# Designing an antibody Fv against ThiS

The starting design was a 226-residue antibody Fv that could not be placed on its target, the ThiS protein, with any certainty. All structures and binding effects described here were computed, and none was measured.

Target sequence: MNLKINGNQIEVPASVKTVAELLTHLELDNRIVVVERNKDILQKDDHTDTSVFDGDQIEIVTFVGGG

Starting design: VH: EVQLVESGGGLVQPGGSLRLSCAASGFNIIIYDMNWVRQAPGKGLEWVGFILSMVDGFTTEYSTSVKGRFTISRDNSKNTLYLQMNSLRAEDTAVYYCARTSPYNYFEFWGQGTLVTVSS VL: DIQMTQSPSSLSASVGDRVTITCRASSSVSYLHWYQQKPGKAPKLLIYDASKLQSGVPSRFSGSGSGTDYTLTISSLQPEDFATYYCQQYSNYQYTFGQGTKLEIK

The predicted pose of the binder on its target:
Amino acid sequence: MNLKINGNQIEVPASVKTVAELLTHLELDNRIVVVERNKDILQKDDHTDTSVFDGDQIEIVTFVGGG
Amino acid sequence: EVQLVESGGGLVQPGGSLRLSCAASGFNIIIYDMNWVRQAPGKGLEWVGFILSMVDGFTTEYSTSVKGRFTISRDNSKNTLYLQMNSLRAEDTAVYYCARTSPYNYFEFWGQGTLVTVSS
Amino acid sequence: DIQMTQSPSSLSASVGDRVTITCRASSSVSYLHWYQQKPGKAPKLLIYDASKLQSGVPSRFSGSGSGTDYTLTISSLQPEDFATYYCQQYSNYQYTFGQGTKLEIK
Repeated sequence: MNLKINGNQIEVPASVKTVAELLTHLELDNRIVVVERNKDILQKDDHTDTSVFDGDQIEIVTFVGGG
Repeated sequence: EVQLVESGGGLVQPGGSLRLSCAASGFNIIIYDMNWVRQAPGKGLEWVGFILSMVDGFTTEYSTSVKGRFTISRDNSKNTLYLQMNSLRAEDTAVYYCARTSPYNYFEFWGQGTLVTVSS
Repeated sequence: DIQMTQSPSSLSASVGDRVTITCRASSSVSYLHWYQQKPGKAPKLLIYDASKLQSGVPSRFSGSGSGTDYTLTISSLQPEDFATYYCQQYSNYQYTFGQGTKLEIK
């Protein structure tokens, strides 16, 4: 599956099905982030229930730089 | 399997330039913070610099010993990290490692290293 | 810049000895890690985040400390533990290694 994440084409495993799983794949699950999927800003509580599909545009904004 | 393979080391004169490459396999380089670490023969480890992940804007930072002379870059289509070394000095003689950073800011995976010798 | 000072710089010890290596930072650090390096090899992580044992590392290795003062302990030295040990800090977009502690057989 290919996503556009922060302007970059990224191939992710087909096992990634939700925004929460995408964040885990990107090793961002323990960081404070805001996710926008196809121009829709998601609440944190929606990450586990929001699906990602091939060709989705994802913007990830971090609030605390680096760990 | 995660692998990092450095190349491009060799003999260069003081004041010269050299570009090192680090070919990554088993992961996508743009997702991770990537580092260069060097070790002079018989000496300790010295961090050289990093390039941050995509979500952190690919920001670079360097140790004071190399800032202004060395540049870290990447080619995402080749999954490759680079170190451009300019104005080389004898004290830059070292084995150069590339390394992938963990979420706890330790170096999780290392390459085998490539030797750079700066000598007349 | 944060300076990392290891003590001692070198150490001679016998198999079975308890060995303690210290690492002092010039100011508080966000993360502190310990590595083992054998000649001709890349460093190997032993302890991360001061006290957490990396997978596959023997339990005779332990770490402790916080703030500026950190300790690596080998509870009963084995022949394969003769190597050079480094601490490594991260804080504010900077990585710093200690100068290393060479552990030699007595």

Residues are numbered sequentially along each chain, without an antibody numbering scheme. Each step was made on the running best and compared with it.

## 1. Heavy-chain positions 30 and 105

Changing heavy-chain isoleucine 30 to histidine and asparagine 105 to leucine decreased predicted affinity. The sites lay in the binding loops CDR-H1 and CDR-H3, but neither design had a reliable placement from which to explain the loss. The starting design stayed.

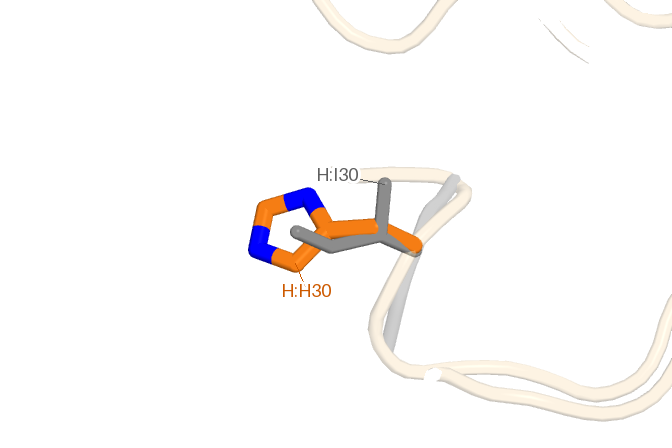
Heavy-chain isoleucine 30 to histidine, with the old binder laid onto the new pose, the old side chain gray and the new one orange; target residues, blue elsewhere, are too distant to appear. Throughout, dashed lines are the polar contacts of just the one model drawn; only those that persist from model to model count as bonds in the text.

## 2. Heavy-chain position 32

Heavy-chain tyrosine 32 to lysine, in CDR-H1, left predicted affinity about the same and was not kept. The binding mode remained uncertain, so a positive charge here was apparently not enough to settle it.

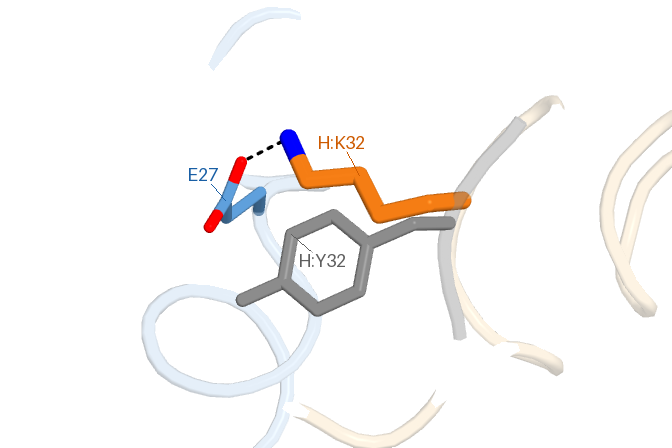
Heavy-chain tyrosine 32 to lysine, with target Glu27.

## 3. Heavy-chain positions 32 and 54

Heavy-chain tyrosine 32 to arginine and methionine 54 to valine were together expected to enhance affinity greatly, and this design became the running best. It now had a defined pose. Heavy-chain Arg32 lay against target Glu27, formed a salt bridge with it and hydrogen-bonded to the backbone of target His25. In CDR-H2, Val54 rested on target Asn8 and Ile10.

Arginine can pair with an acid while donating further hydrogen bonds, and compact valine plausibly suited the nonpolar surface of Ile10. Neither change was tried alone, so the credit could not be divided.

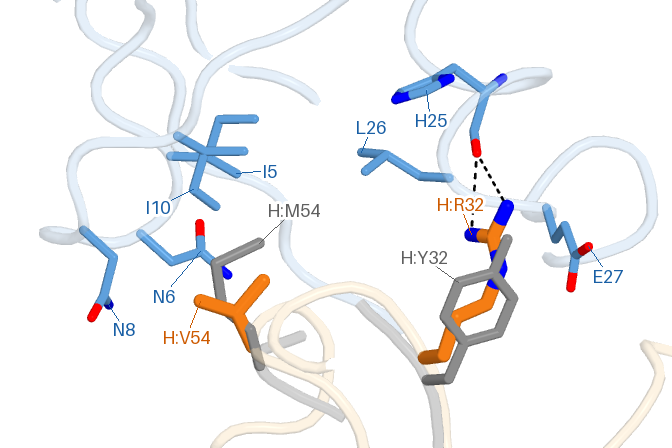
Heavy-chain tyrosine 32 to arginine and methionine 54 to valine, with target residues including Asn8, Ile10, His25 and Glu27.

## 4. Heavy-chain positions 54 and 103

Predicted affinity decreased sharply with heavy-chain valine 54 to glutamine and proline 103 to glutamine, and both were discarded. Val54 had touched target Asn8 and Ile10, and Pro103 target Glu27, whereas the variant could not be placed reliably. Added polarity, a looser CDR-H3 or both may have been responsible.

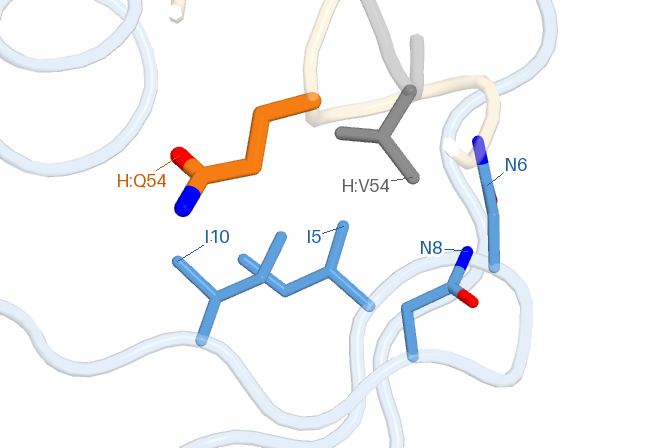
Heavy-chain valine 54 to glutamine, with target Ile5, Asn6, Asn8 and Ile10.

## 5. Heavy-chain position 100

Heavy-chain arginine 100 to glutamate was predicted to destabilize the complex and was dropped. This CDR-H3 arginine had only grazed target Glu27, but glutamate put a second negative charge beside that residue, probably causing repulsion.

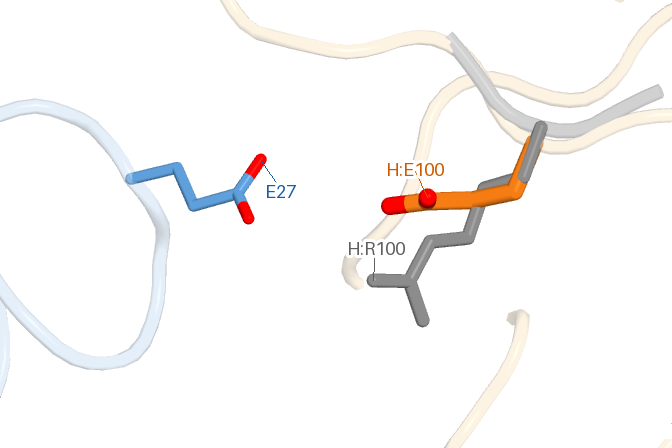
Heavy-chain arginine 100 to glutamate, with target Glu27.

## 6. Heavy-chain position 32

Changing heavy-chain arginine 32 to tryptophan was predicted to be very harmful, so arginine stayed. The pose became uncertain. Bulky, neutral tryptophan could not replace the salt bridge to target Glu27 and may also have missed the His25 backbone, suggesting that these links anchored the Fv.

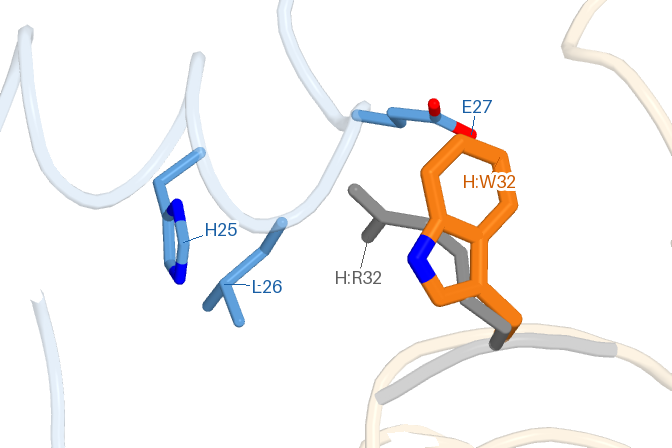
Heavy-chain arginine 32 to tryptophan, laid onto the earlier design's pose, with target His25, Leu26 and Glu27.

## 7. Heavy-chain positions 56 and 58

Heavy-chain aspartate 56 to glutamate and phenylalanine 58 to tyrosine were expected to reduce affinity greatly and were rejected. In CDR-H2, Asp56 had formed a salt bridge with target Arg31 and a hydrogen bond with target Thr62, while Phe58 leaned on target Asn8. Although both changes were conservative, no dependable pose remained, so at least one site seemed to need a precise fit.

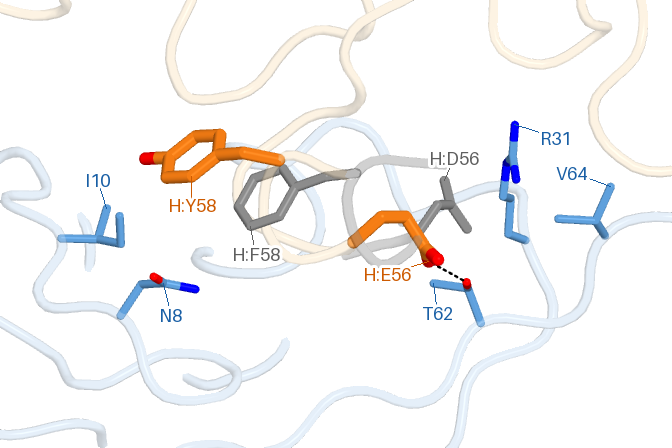
Heavy-chain aspartate 56 to glutamate and phenylalanine 58 to tyrosine, with target residues including Asn8, Arg31 and Thr62.

## 8. Heavy-chain position 55

Heavy-chain valine 55 to isoleucine was predicted to be harmless but brought no gain, and valine stayed. Valine had contacted target Leu28, and the larger side chain also reached target Ile60. This hydrophobic patch appeared to accept either.

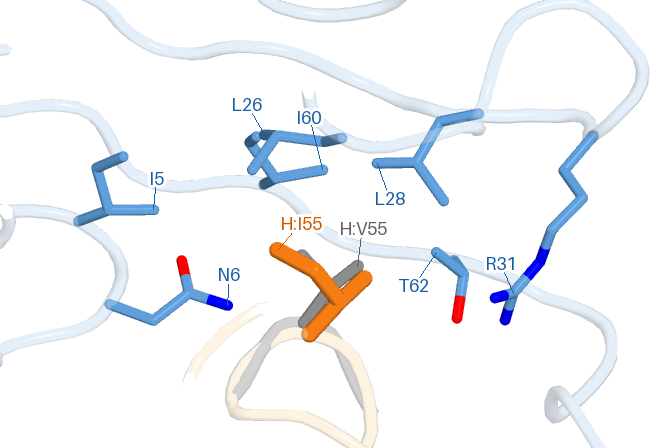
Heavy-chain valine 55 to isoleucine, with target residues including Leu28 and Ile60.

## 9. Heavy-chain position 100 and light-chain position 90

With heavy-chain arginine 100 to lysine and light-chain tyrosine 90 to asparagine, predicted affinity was essentially unchanged, and neither was kept. Lys100 gained a salt bridge to target Glu27, while Asn90 in CDR-L3 lost most of the tyrosine's contact with target Gly67. The two effects may have cancelled.

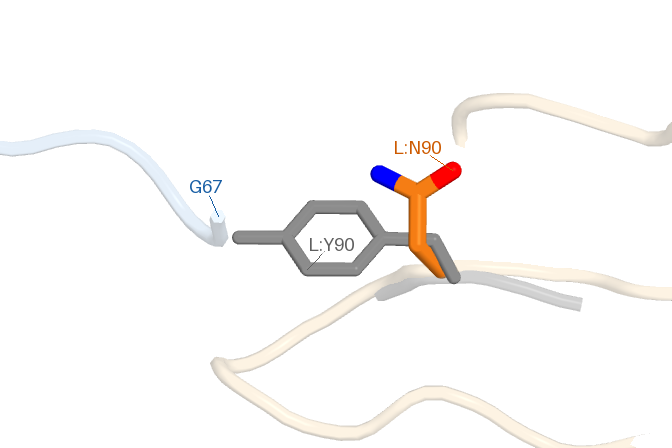
Light-chain tyrosine 90 to asparagine, with target Gly67.

## 10. Heavy-chain position 33

Heavy-chain aspartate 33 to asparagine increased predicted affinity and entered the running best. The aspartate had made no lasting contact, whereas asparagine settled against target Gly67, and light-chain Tyr93 gained contact with target Gly66. Because Gly67 ends the target chain, removing a negative charge may have eased the approach of its terminal carboxylate.

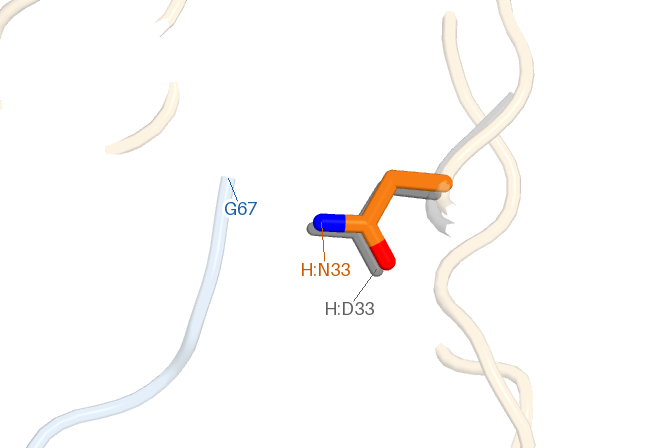
Heavy-chain aspartate 33 to asparagine, with target Gly67.

## 11. Light-chain position 95

Light-chain tyrosine 95 to phenylalanine was predicted to destabilize the complex severely and was discarded. Tyr95 had rested against target Gly67 and hydrogen-bonded to its backbone. Phenylalanine, lacking only the hydroxyl, did neither.

Heavy-chain Asn33 and Phe50 also lost contact with Gly67, and heavy-chain Leu52 with target Gly66. A new hydrogen bond from light-chain Tyr90 to the Gly66 backbone did not compensate. The Tyr95 hydroxyl probably held the target's tail where both chains could reach it.

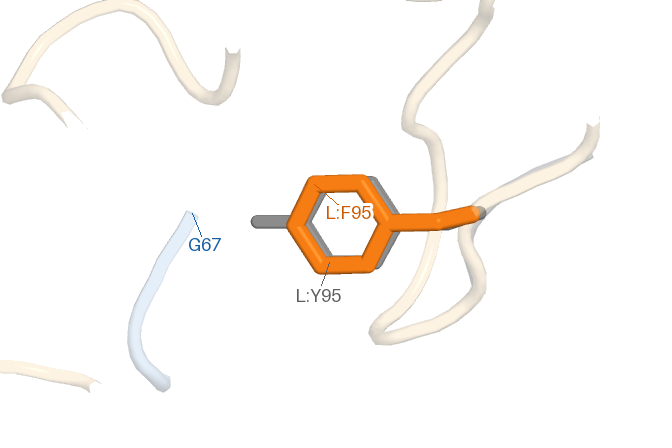
Light-chain tyrosine 95 to phenylalanine, with target Gly67.

## 12. Light-chain positions 93 and 95

Light-chain tyrosine 93 to asparagine, paired with tyrosine 95 to phenylalanine, was expected to hurt, and the running best stood. Tyr93 had contacted target Gly65 and Gly66 and hydrogen-bonded to the Gly65 backbone. Neither new residue held the tail, and heavy-chain Leu52 and Asp56 lost their links to Gly66. The contacts did not explain why the penalty was smaller than in step 11.

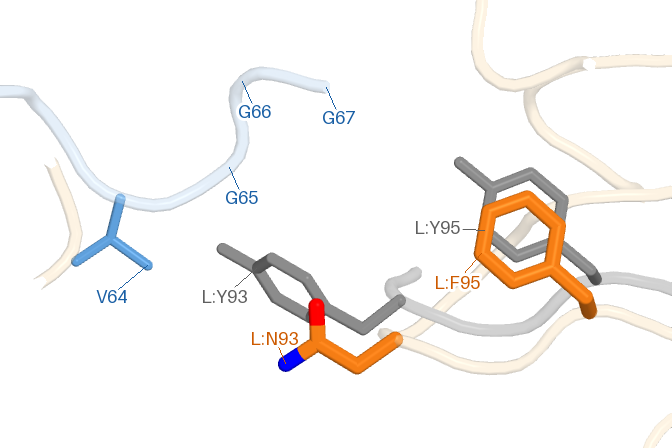
Light-chain tyrosine 93 to asparagine and tyrosine 95 to phenylalanine, with target Val64 through Gly67.

## 13. Heavy-chain position 105 and light-chain position 31

Heavy-chain asparagine 105 to histidine and light-chain tyrosine 31 to serine were predicted to be helpful together, and both were carried forward. His105 sat against target Gly67, which asparagine had only brushed. At target Gly66, light-chain Tyr90 gained a backbone hydrogen bond, heavy-chain Asp56 lost one, and light-chain Tyr93 lost contact.

Light-chain position 31 had no persistent contact before or after. The histidine ring was therefore the likelier contributor, although this step did not separate the two.

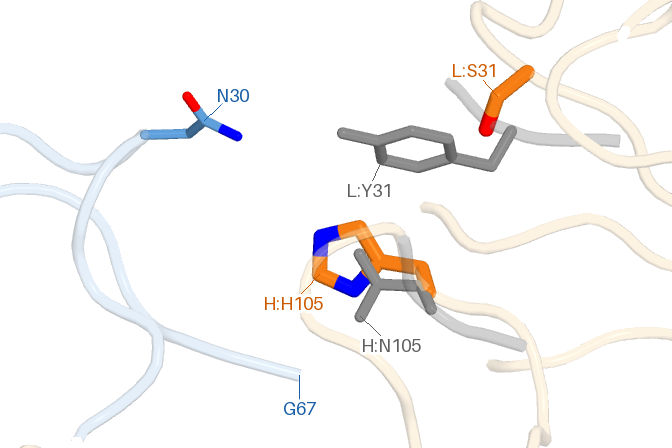
Heavy-chain asparagine 105 to histidine and light-chain tyrosine 31 to serine, with target Asn30 and Gly67.

## 14. Heavy-chain position 53 and light-chain position 95

Combining heavy-chain serine 53 to leucine with light-chain tyrosine 95 to phenylalanine decreased predicted affinity, so neither was kept. Leu53 added only glancing contact with target Leu26 and Arg31. Phe95 lost the hydrogen bond and most of the contact with target Gly67. Heavy-chain His105 gained a hydrogen bond to that backbone, perhaps softening the loss.

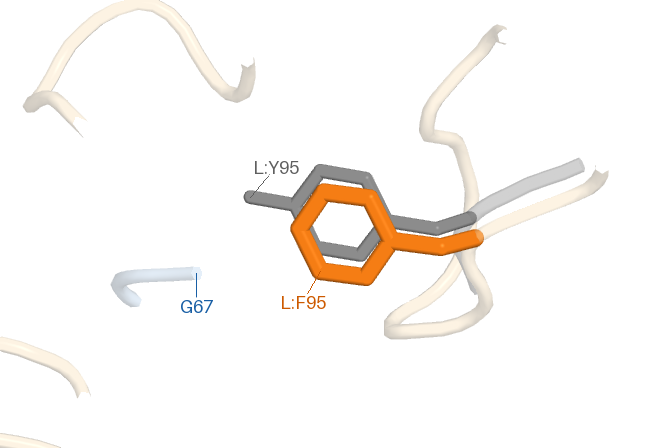
Light-chain tyrosine 95 to phenylalanine, with target Gly67.

## 15. Heavy-chain position 105

Heavy-chain histidine 105 to glycine was expected to reduce affinity, and histidine stayed. Both this position and light-chain Tyr95 stopped packing against target Gly67, although heavy-chain Asp56 regained its hydrogen bond to target Gly66. This supported the idea that the ring helped enclose the tail.

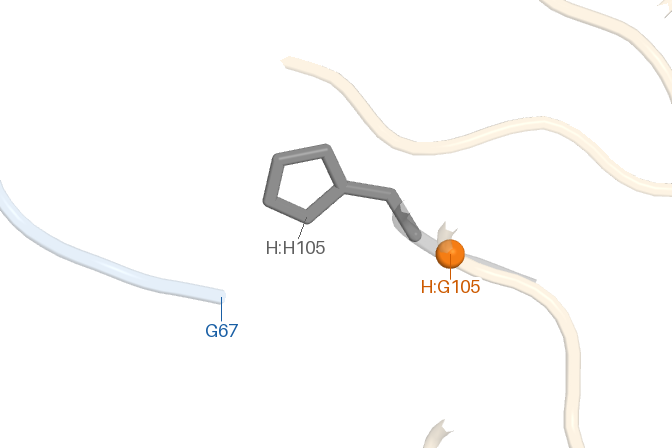
Heavy-chain histidine 105 to glycine, with target Gly67.

## 16. Heavy-chain positions 30 and 101

Heavy-chain isoleucine 30 to leucine and threonine 101 to serine were predicted to be harmful and were dropped. Leu30 kept contact with target Ile10 but lost Asn8, and Ser101 lost a faint contact with target Glu27. At target Gly67, light-chain Tyr95 lost its packing while heavy-chain His105 gained a hydrogen bond. Both changes removed a beta branch, and either could have loosened the fit.

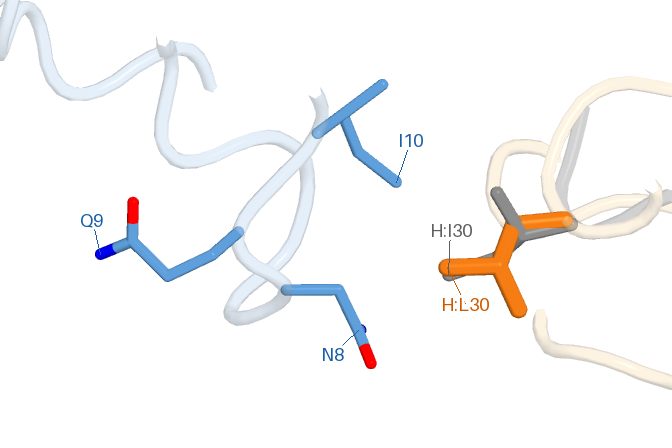
Heavy-chain isoleucine 30 to leucine, with target Asn8, Gln9 and Ile10.

## 17. Heavy-chain position 101 and light-chain position 95

Heavy-chain threonine 101 to serine with light-chain tyrosine 95 to phenylalanine was expected to hurt badly, and the pair was rejected. Neither new residue maintained a target contact, and light-chain Tyr90 lost its hydrogen bond to target Gly66. As in step 11, the missing tyrosine hydroxyl probably accounted for much of the loss.

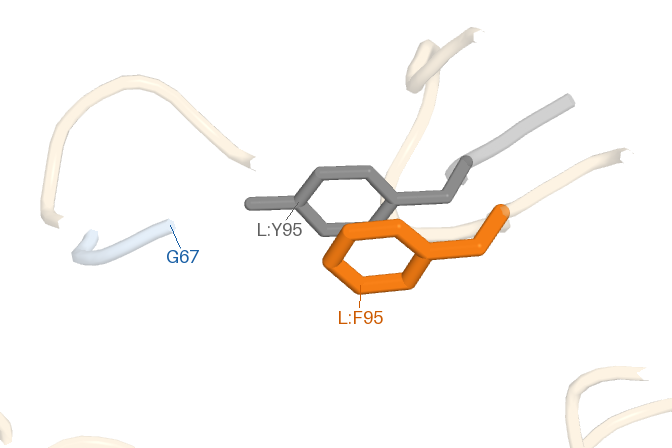
Light-chain tyrosine 95 to phenylalanine, with target Gly67.

## 18. Heavy-chain position 101

On its own, heavy-chain threonine 101 to serine decreased predicted affinity, so threonine stayed. It had only skimmed target Glu27 and Gly67, yet the effects spread. Heavy-chain Asp56 lost its hydrogen bond to target Thr62, and light-chain Tyr93 and Tyr95 lost packing against the tail. New hydrogen bonds from heavy-chain Asp56 and His105 to the tail's backbone did not make up for this. The threonine methyl may have supported the shape of CDR-H3.

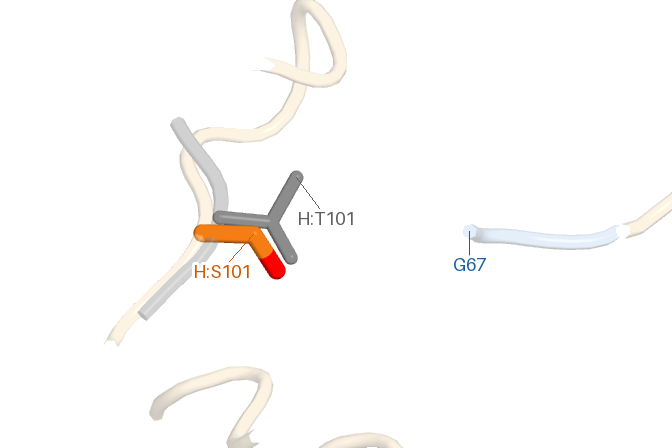
Heavy-chain threonine 101 to serine, with target Gly67.

## The final design

The design from step 13 was the best overall, with a confidently modelled interface and far higher predicted affinity than the start. It carried heavy-chain Arg32, Asn33, Val54 and His105, and light-chain Ser31.

Final design: VH: EVQLVESGGGLVQPGGSLRLSCAASGFNIIIRNMNWVRQAPGKGLEWVGFILSVVDGFTTEYSTSVKGRFTISRDNSKNTLYLQMNSLRAEDTAVYYCARTSPYHYFEFWGQGTLVTVSS VL: DIQMTQSPSSLSASVGDRVTITCRASSSVSSLHWYQQKPGKAPKLLIYDASKLQSGVPSRFSGSGSGTDYTLTISSLQPEDFATYYCQQYSNYQYTFGQGTKLEIK

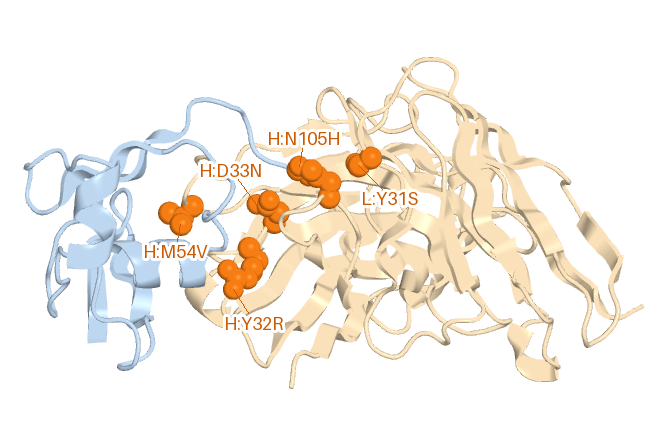
The whole final complex, with the target pale blue, the binder pale orange and side chains that differ from the start as orange spheres.

## What ThiS wants from a binder

The predictions favored enclosing the target's Gly65 to Gly67 tail with rings and neutral hydrogen-bond donors, which suits a segment offering only backbone. Light-chain Tyr95 and its hydroxyl had the clearest support. Light-chain Tyr90 and Tyr93 and heavy-chain Asn33, Phe50, Leu52 and His105 completed the pocket.

Elsewhere they favored heavy-chain Arg32 against target His25 and Glu27, and heavy-chain Asp56 against target Arg31 and Thr62. Branched nonpolar residues at heavy-chain positions 30, 31, 54 and 55 covered the surface around target Ile10, Leu26, Leu28 and Ile60.

They argued against acids at heavy-chain positions 33 and 100, tryptophan at 32, trimming the side chains at 101 or 105, and removing the hydroxyl of light-chain Tyr95.